Interviewer: The target is the tRNA threonylcarbamoyladenosine biosynthesis protein TsaE from a Marinimicrobia bacterium.

Target sequence: MSQVSRIAGQQLPARRNLNGRDAGPGAYINPLSLSKVEQITTSPEETRNLARDFASDLNSGDVLALSGDLGSGKTTFVQGLAVGLDITVNVVSPTFKLVNEFDGRLPLYHLDFYRIESASEVVALGIEHYLFGDGVTVIEWADRYPEVIPDDAIQIHFDVVSETERQITVEKPDLK

Starting binder: MSKFLQFRGKPPRPIRVVYQDRSDRERRLHSETFPYTAEGAEKFDALVRYLRANRHKYRFSILPLN

Predicted complex (target, then binder):
């Protein structure tokens, strides 16, 4: 359990004493810049079409963190992603199993945090294998355990606007 | 600011930081474990600060140990 044996040889921030950018003191920490896109869909089919088109922008290792109330369109969006990844099987939320895996143009790892109630359940998922793996990881109810979500995850929030309308907000971090 | 992470289910537990060099074609994972002590908190904060300042190079996640 000693972290000393795990960090032997790890060079921590002495090499970054002065940022060449603006000479700010060494404790300067900015949040990631985000690009933000909002769209309103008027049917489940529009939500699936939006997600299908979005899938063409996805790369190996991408993590999508979905948030929003029950019935707000999260699983419908994942169904659209699956179509865009050439996955032909029916996609349903893995609420009881916590994770489903699909093969497509990229692997799709579909996780659902709705029932996560303890740290041991996160460990039991082996979540690092999905987060740092070769596929696209999509996590429903990601805001129930935000500390495990990488800072560079694409955040997708779903709002119910009316009986048929959903507002879908996509925030992508800018790493450059 | 010495913010040691809180997970649900107090009291605080040992935690692990897992990180990966984005350019590593082998996708090797690095892991550091931090006990709930003052020294552990300082080392945790320093590593997380370093990784956040270097997001262009590293992806990381903070995971429970067990």
């Amino acid at each position: 359990m000693s972290q000393v044996s795990r960090i032997a040889g790890q060079q921590l921030p002495a090499r970054r004493n002065l940022n060449g950018r603006d000479a700010g003191p060494g404790a300067y920490i900015n949040p990631l810049s985000l690009s933000k896109v909002e769209q309103i869909t008027t049917s489940p089919e529009e939500t699936r079409n939006l997600a299908r088109d979005f899938a063409s922008d996805l790369n190996s290792g991408d993590v999508l963190a979905l948030s929003g109330d029950l019935g707000s369109g999260k699983t419908t969006f994942v169904q659209g992603l699956a179509v865009g990844l050439d996955i032909t099987v029916n996609v349903v939320s893995p609420t009881f199993k916590l994770v489903n895996e699909f093969d497509g143009r990229l692997p799709l790892y579909h996780l659902d945090f709705y029932r996560i109630e303890s740290a041991s359940e996160v460990v039991a998922l082996g979540i690092e294998h999905y987060l740092f793996g070769d596929g696209v990881t999509v996590i429903e109810w990601a805001d129930r355990y935000p500390e495990v979500i990488p800072d560079d995850a694409i955040q997708i929030h779903f709002d119910v606007v009316s009986e048929t309308e959903r507002q879908i907000t996509v925030e992508k971090p800018d790493l450059k | 600011m010495s913010k040691f992470l809180q997970f649900r289910g107090k009291p605080p537990r040992p935690i692990r930081v897992v990180y990966q060099d984005r350019s590593d074609r082998e996708r090797r994972l690095h892991s550091e474990t931090f006990p709930y002590t003052a020294e552990g908190a300082e080392k945790f904060d320093a590593l997380v600060r370093y990784l956040r300042a270097n997001r262009h190079k590293y992806r990381f996640s903070i995971l429970p140990l067990n």

Designer: Every structure and outcome here is computed, not measured.

Interviewer: Binder P64, in the third strand, rests against target A119, V122 and V123. Is P64A predicted to bind more strongly?

Designer: No, it appears to bind more weakly, with no reliable placement on the target. Alanine probably gives up both proline's nonpolar contact and its backbone rigidity. The starting binder remains the current lead.

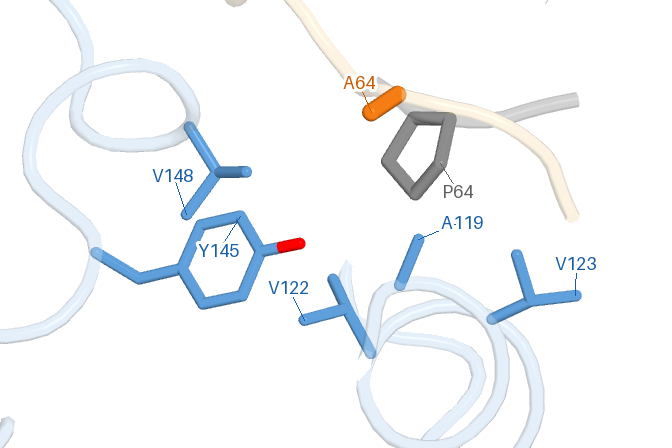
P64A overlaid on the earlier pose near target A119, V122 and V123, with the old side chain gray, the new one orange and target residues blue. These views use one predicted model apiece and draw its polar contacts as dashes; only those that persist from model to model count as bonds in the text.

Interviewer: Binder helix residues R49 and N54 have no stable target contacts. Before I order R49I+N54E, does it hurt binding?

Designer: No, it's predicted to be essentially neutral. The binder repositions and I49 grazes target R15, G26 and I29, apparently too lightly to matter, while E54 stays uninvolved. Neither swap is kept.

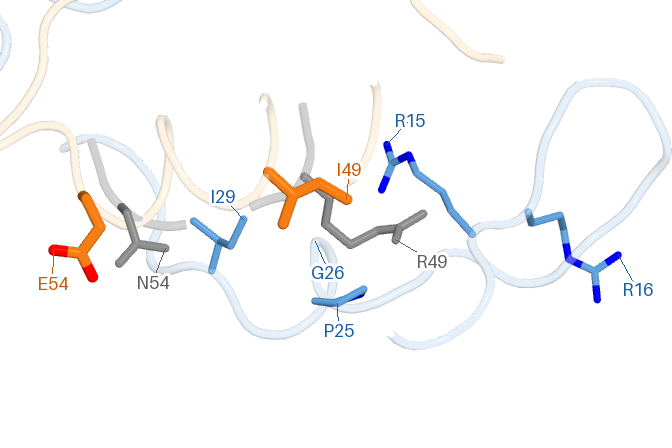
R49I+N54E with target R15, G26 and I29.

Interviewer: In the binder's loops, F7 lies against target Y145 and E147, and N66 brushes V123. Explain what F7L+N66S does.

Designer: It leaves predicted binding about unchanged. L7 loses those contacts and S66 still brushes target V123, so the aromatic ring seems dispensable here. The current lead stays.

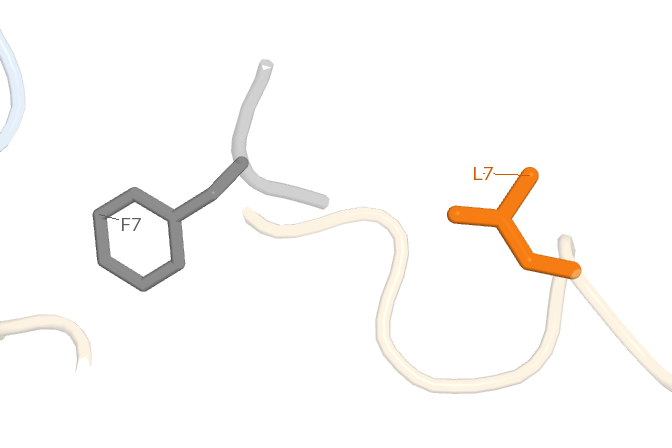
F7L, with the old binder overlaid on the new pose and no target residue close enough to draw.

Interviewer: Binder Q20 and S61 both touch target F132, and hydrogen-bond to the backbone of F132 and V148, respectively. Does Q20R+S61A weaken the interaction?

Designer: No, the modelled interaction is essentially unaffected. R20 does what glutamine did. A61 still touches target F132 but, lacking a hydroxyl, drops the V148 bond. That loss seems tolerable in this pair, which isn't kept.

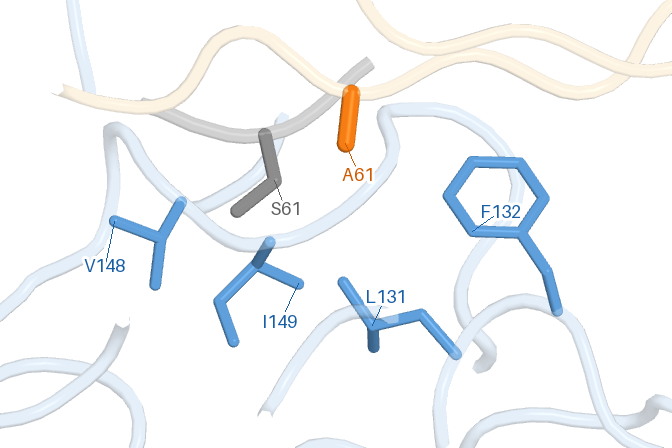
S61A with target F132 and V148.

Interviewer: Binder L47 has no regular partner. R59 hydrogen-bonds to the backbone of target G61 and L131, touches F132 and P150, and salt-bridges D152. Is L47H+R59K predicted to bind more strongly?

Designer: No, it appears comparable, so the current lead holds. H47 makes no lasting contact. K59 loses target D152 but preserves the backbone bonds and nonpolar contacts, which may matter more.

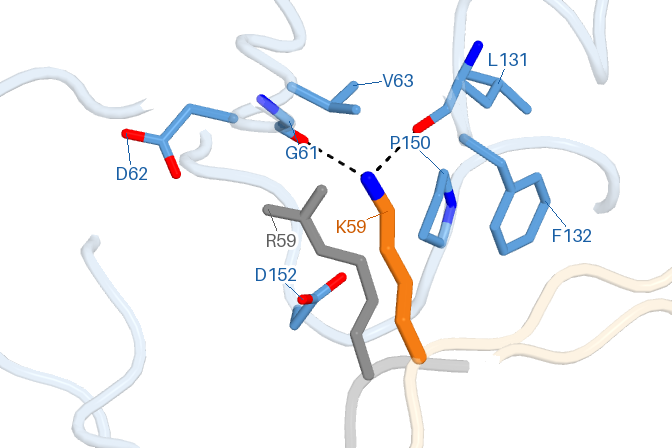
R59K with target G61, L131, F132, P150 and D152.

Interviewer: Binder I62 skims target E147 and V148, while L63 nestles against I127, E128 and V148. Would I62V+L63E hurt binding?

Designer: Yes, predicted binding suffers badly, and no dependable pose emerges. Putting a negative charge among nonpolar residues and beside target E128 is the likelier cause, though the swaps aren't separated. Both are dropped.

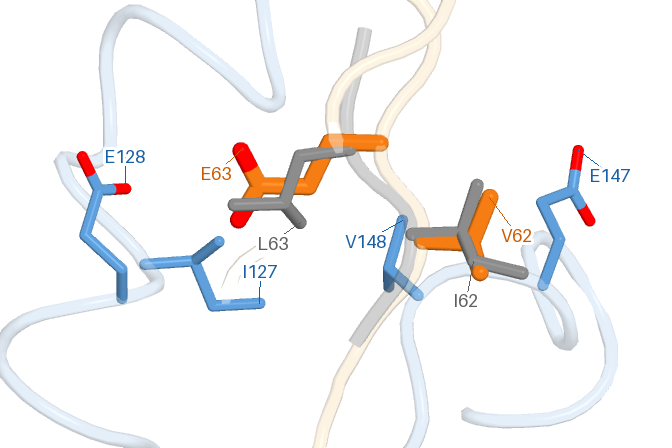
I62V+L63E overlaid on the earlier pose near target I127, E128, E147 and V148.

Interviewer: Binder R22 salt-bridges target D152, and F60 leans on D151. Explain what R22K+F60K does.

Designer: It enhances predicted binding and becomes the current lead. K22 retains its bridge, and K60 forms one with target D151. The binder resettles, bringing its I62 against target E147, though its Q20 and R27 each lose a hydrogen bond. Lysine plausibly suits an aspartate better than phenylalanine does, but the credit belongs to the pair.

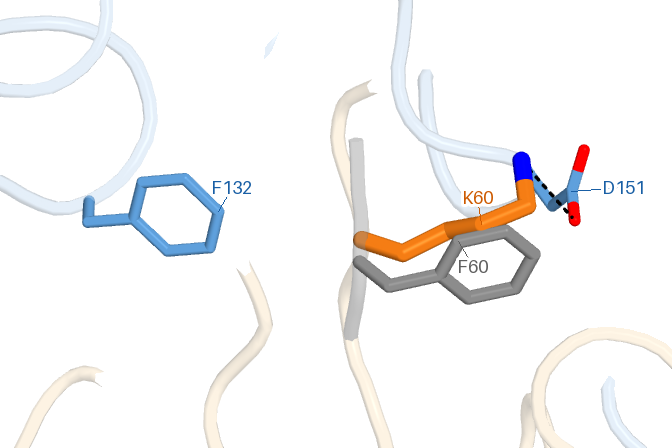
F60K with target F132 and D151.

Interviewer: Binder I62 now shares a backbone hydrogen bond with target E147, and L63 still meets I127, E128 and V148. Does I62Y+L63N weaken the interaction?

Designer: Yes, the prediction weakens sharply, without a trustworthy pose, so the pair is discarded. Asparagine probably serves that largely nonpolar patch poorly, and bulky tyrosine may disturb the backbone pairing.

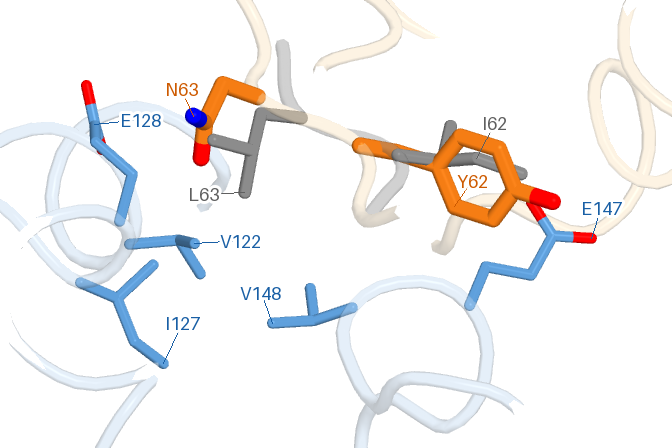
I62Y+L63N overlaid on the earlier pose near target I127, E128, E147 and V148.

Interviewer: Binder K22 bridges to target D152, and H56 just reaches L175. Is K22R+H56R predicted to bind more strongly?

Designer: No, it appears to bind more weakly, and we keep the current lead. R22 maintains the bridge and R56 sits more firmly against target L175, so the contacts don't explain the decline.

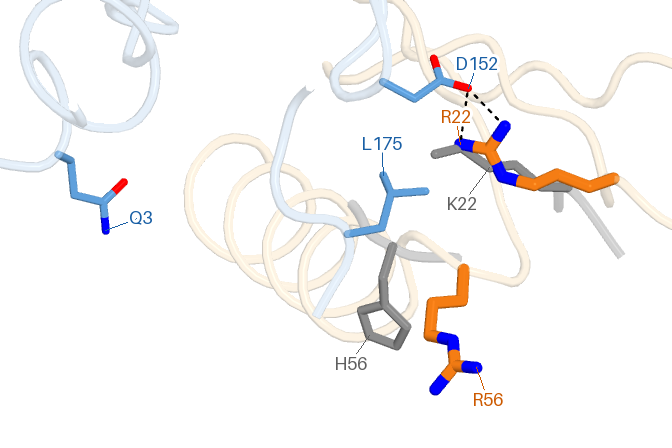
K22R+H56R with target D152 and L175.

Interviewer: Binder P14, in the first strand, makes no consistent target contact. Before I order P14A, does it hurt binding?

Designer: No, it's actually predicted to help, and joins the current lead. A14 doesn't engage the target either. In the adjusted pose, binder F7 gains target E147, binder L63 leaves I127 and E128, and binder P64 leaves V123. Removing proline may relax the strand, but the contacts offer no clear reason.

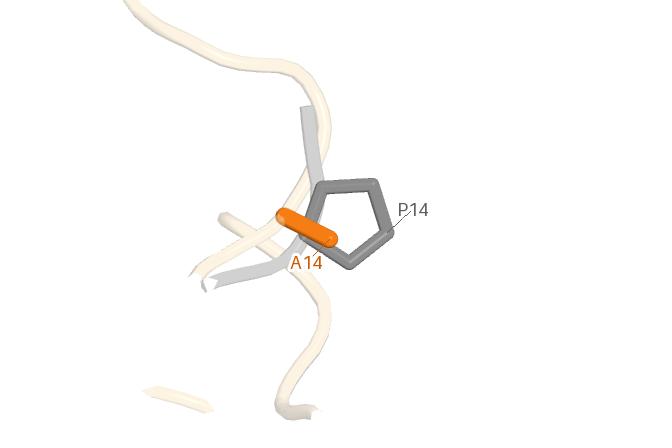
P14A, with no target residue close enough to draw.

Interviewer: Binder P64 now rests on target A119. Explain what P64K does.

Designer: It impairs predicted binding and isn't kept. K64 still touches target A119 and even salt-bridges E147, while binder F7 loses E147. Since alanine also fares worse, I infer that proline's rigid shape matters.

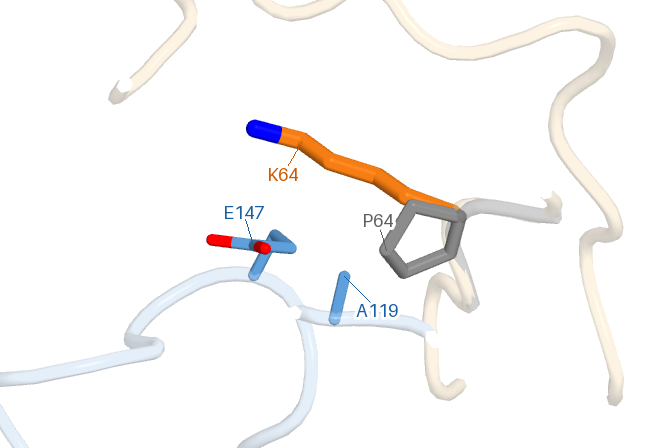
P64K with target A119 and E147.

Interviewer: Binder K60 bridges to target D151, and S61 touches F132 and bonds to the V148 backbone. Does K60F+S61V weaken the interaction?

Designer: Yes, it weakens the modelled interaction. F60 only skims the target, and V61 contacts target L131, F132 and P150 without the hydrogen bond. Extra nonpolar contact apparently can't repay the lost polar links. The current lead stands.

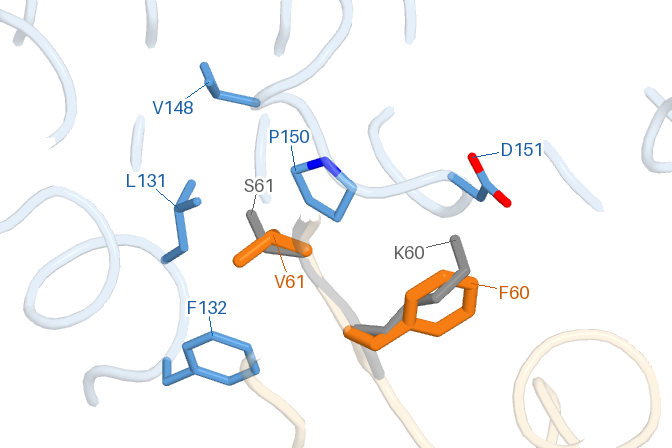
K60F+S61V, with the old binder overlaid on the new pose, near target L131, F132, V148, P150 and D151.

Interviewer: Binder F7 and I62 both touch target E147, with I62 also bonded backbone to backbone. Is F7L+I62H predicted to bind more strongly?

Designer: No, it appears to bind far more weakly, and is set aside. L7 loses contact, while H62 keeps both interactions. F7L was tolerated in an earlier pair, so I suspect histidine, though its contacts don't reveal why.

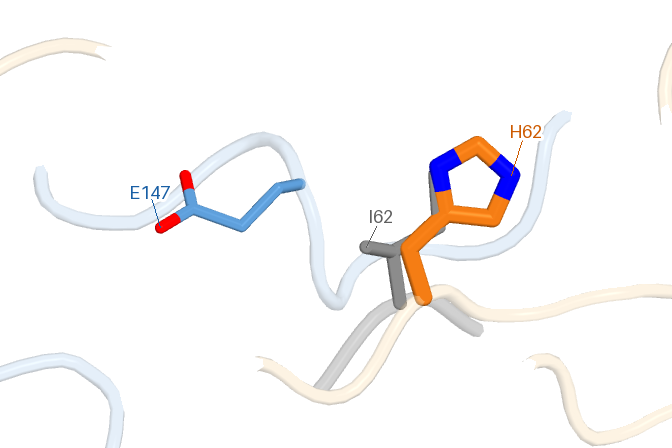
I62H with target E147.

Interviewer: Binder loop residue Q6 has no settled contact, and Q20 now only lies against target F132. Would Q6K+Q20R hurt binding?

Designer: No, the prediction actually improves, making this the current lead. K6 stays uninvolved, while R20 restores the hydrogen bond to the target's F132 backbone. Binder L5 and P64 gain target E147 as binder F7 leaves it, and binder R52 loses its bridge to target D151. The restored bond may help, but Q20R was neutral alongside S61A and is never isolated.

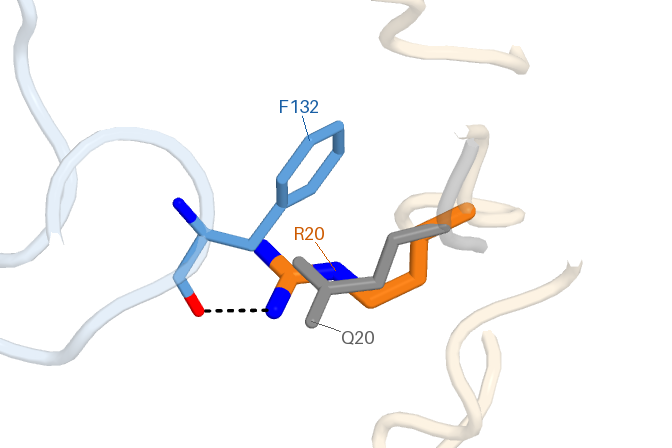
Q20R with target F132.

Interviewer: Binder K60 pairs with target D151, and L63 now sits against V123 and V148. Explain what K60E+L63M does.

Designer: It impairs predicted binding, so neither swap stays. E60 bonds to the target's D151 backbone but loses the salt bridge, placing like charges together. M63 trades target V148 for E128. Either change could be responsible.

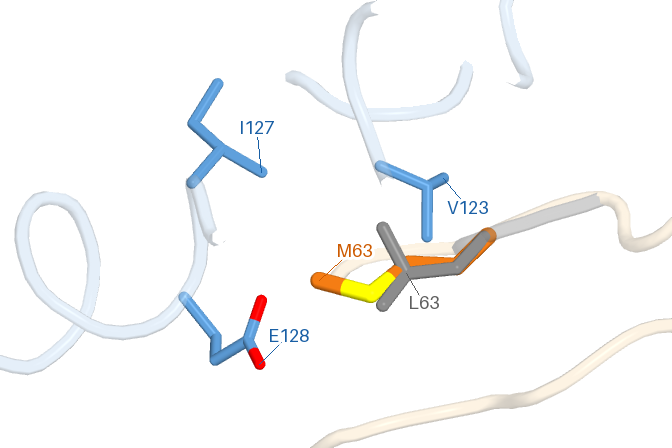
L63M, with the old binder overlaid on the new pose, near target V123, I127 and E128.

Interviewer: Binder helix residue A53 has no persistent contact, and L63 again starts against target V123 and V148. Does A53V+L63V weaken the interaction?

Designer: Yes, greatly, in the prediction. V53 gains no contact, and V63 only grazes target V122, V123, I127 and E128. Valine is probably too short to fill leucine's place, though A53V may contribute. The pair is dropped.

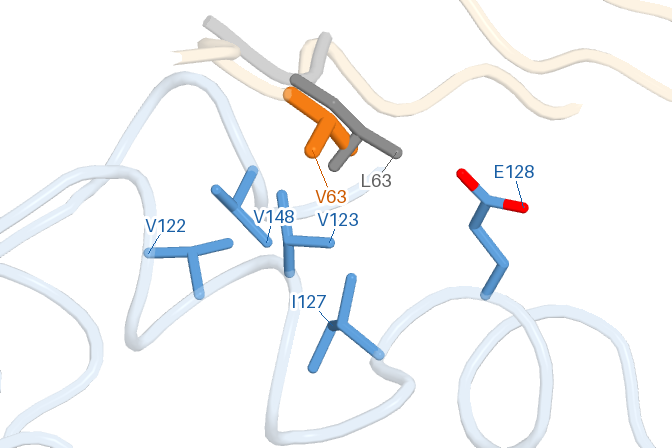
L63V with target V122, V123, I127, E128 and V148.

Interviewer: Which design comes out best overall?

Designer: The one carrying Q6K+P14A+Q20R+R22K+F60K. It has a confidently modelled interface and is predicted to bind far better than the start.

Final binder: MSKFLKFRGKPPRAIRVVYRDKSDRERRLHSETFPYTAEGAEKFDALVRYLRANRHKYRKSILPLN

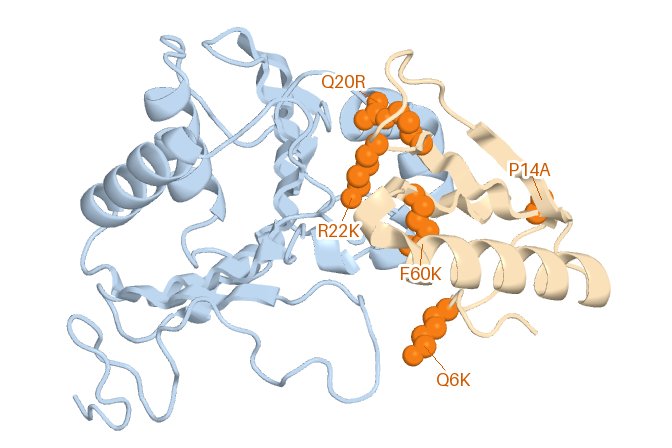
The final complex, with the target pale blue, the binder pale orange and the changed side chains as orange spheres.

Interviewer: What does this target want from a binder?

Designer: The predictions favor an interface built on the binder's third strand. Keep I62, whose backbone pairs with target E147, L63 against target V123 and V148, and rigid P64 by target A119. Every design replacing one of these fares worse, although positions 62 and 63 only change in pairs.

They also favor positive side chains facing the target's aspartates: binder K60 at D151, and K22 and R59 at D152, with lysine tolerated at 59. Target F132 is surrounded by binder V18, R20, L29, R59 and S61. Arginine at 20 adds a backbone hydrogen bond, and small residues seem to suit 61. Away from the interface, alanine is preferred to proline at binder position 14.

They argue against polar or shorter side chains at binder position 63, rings at 62, and acidic or aromatic residues at 60. A new salt bridge alone, as P64K shows, doesn't guarantee better predicted binding.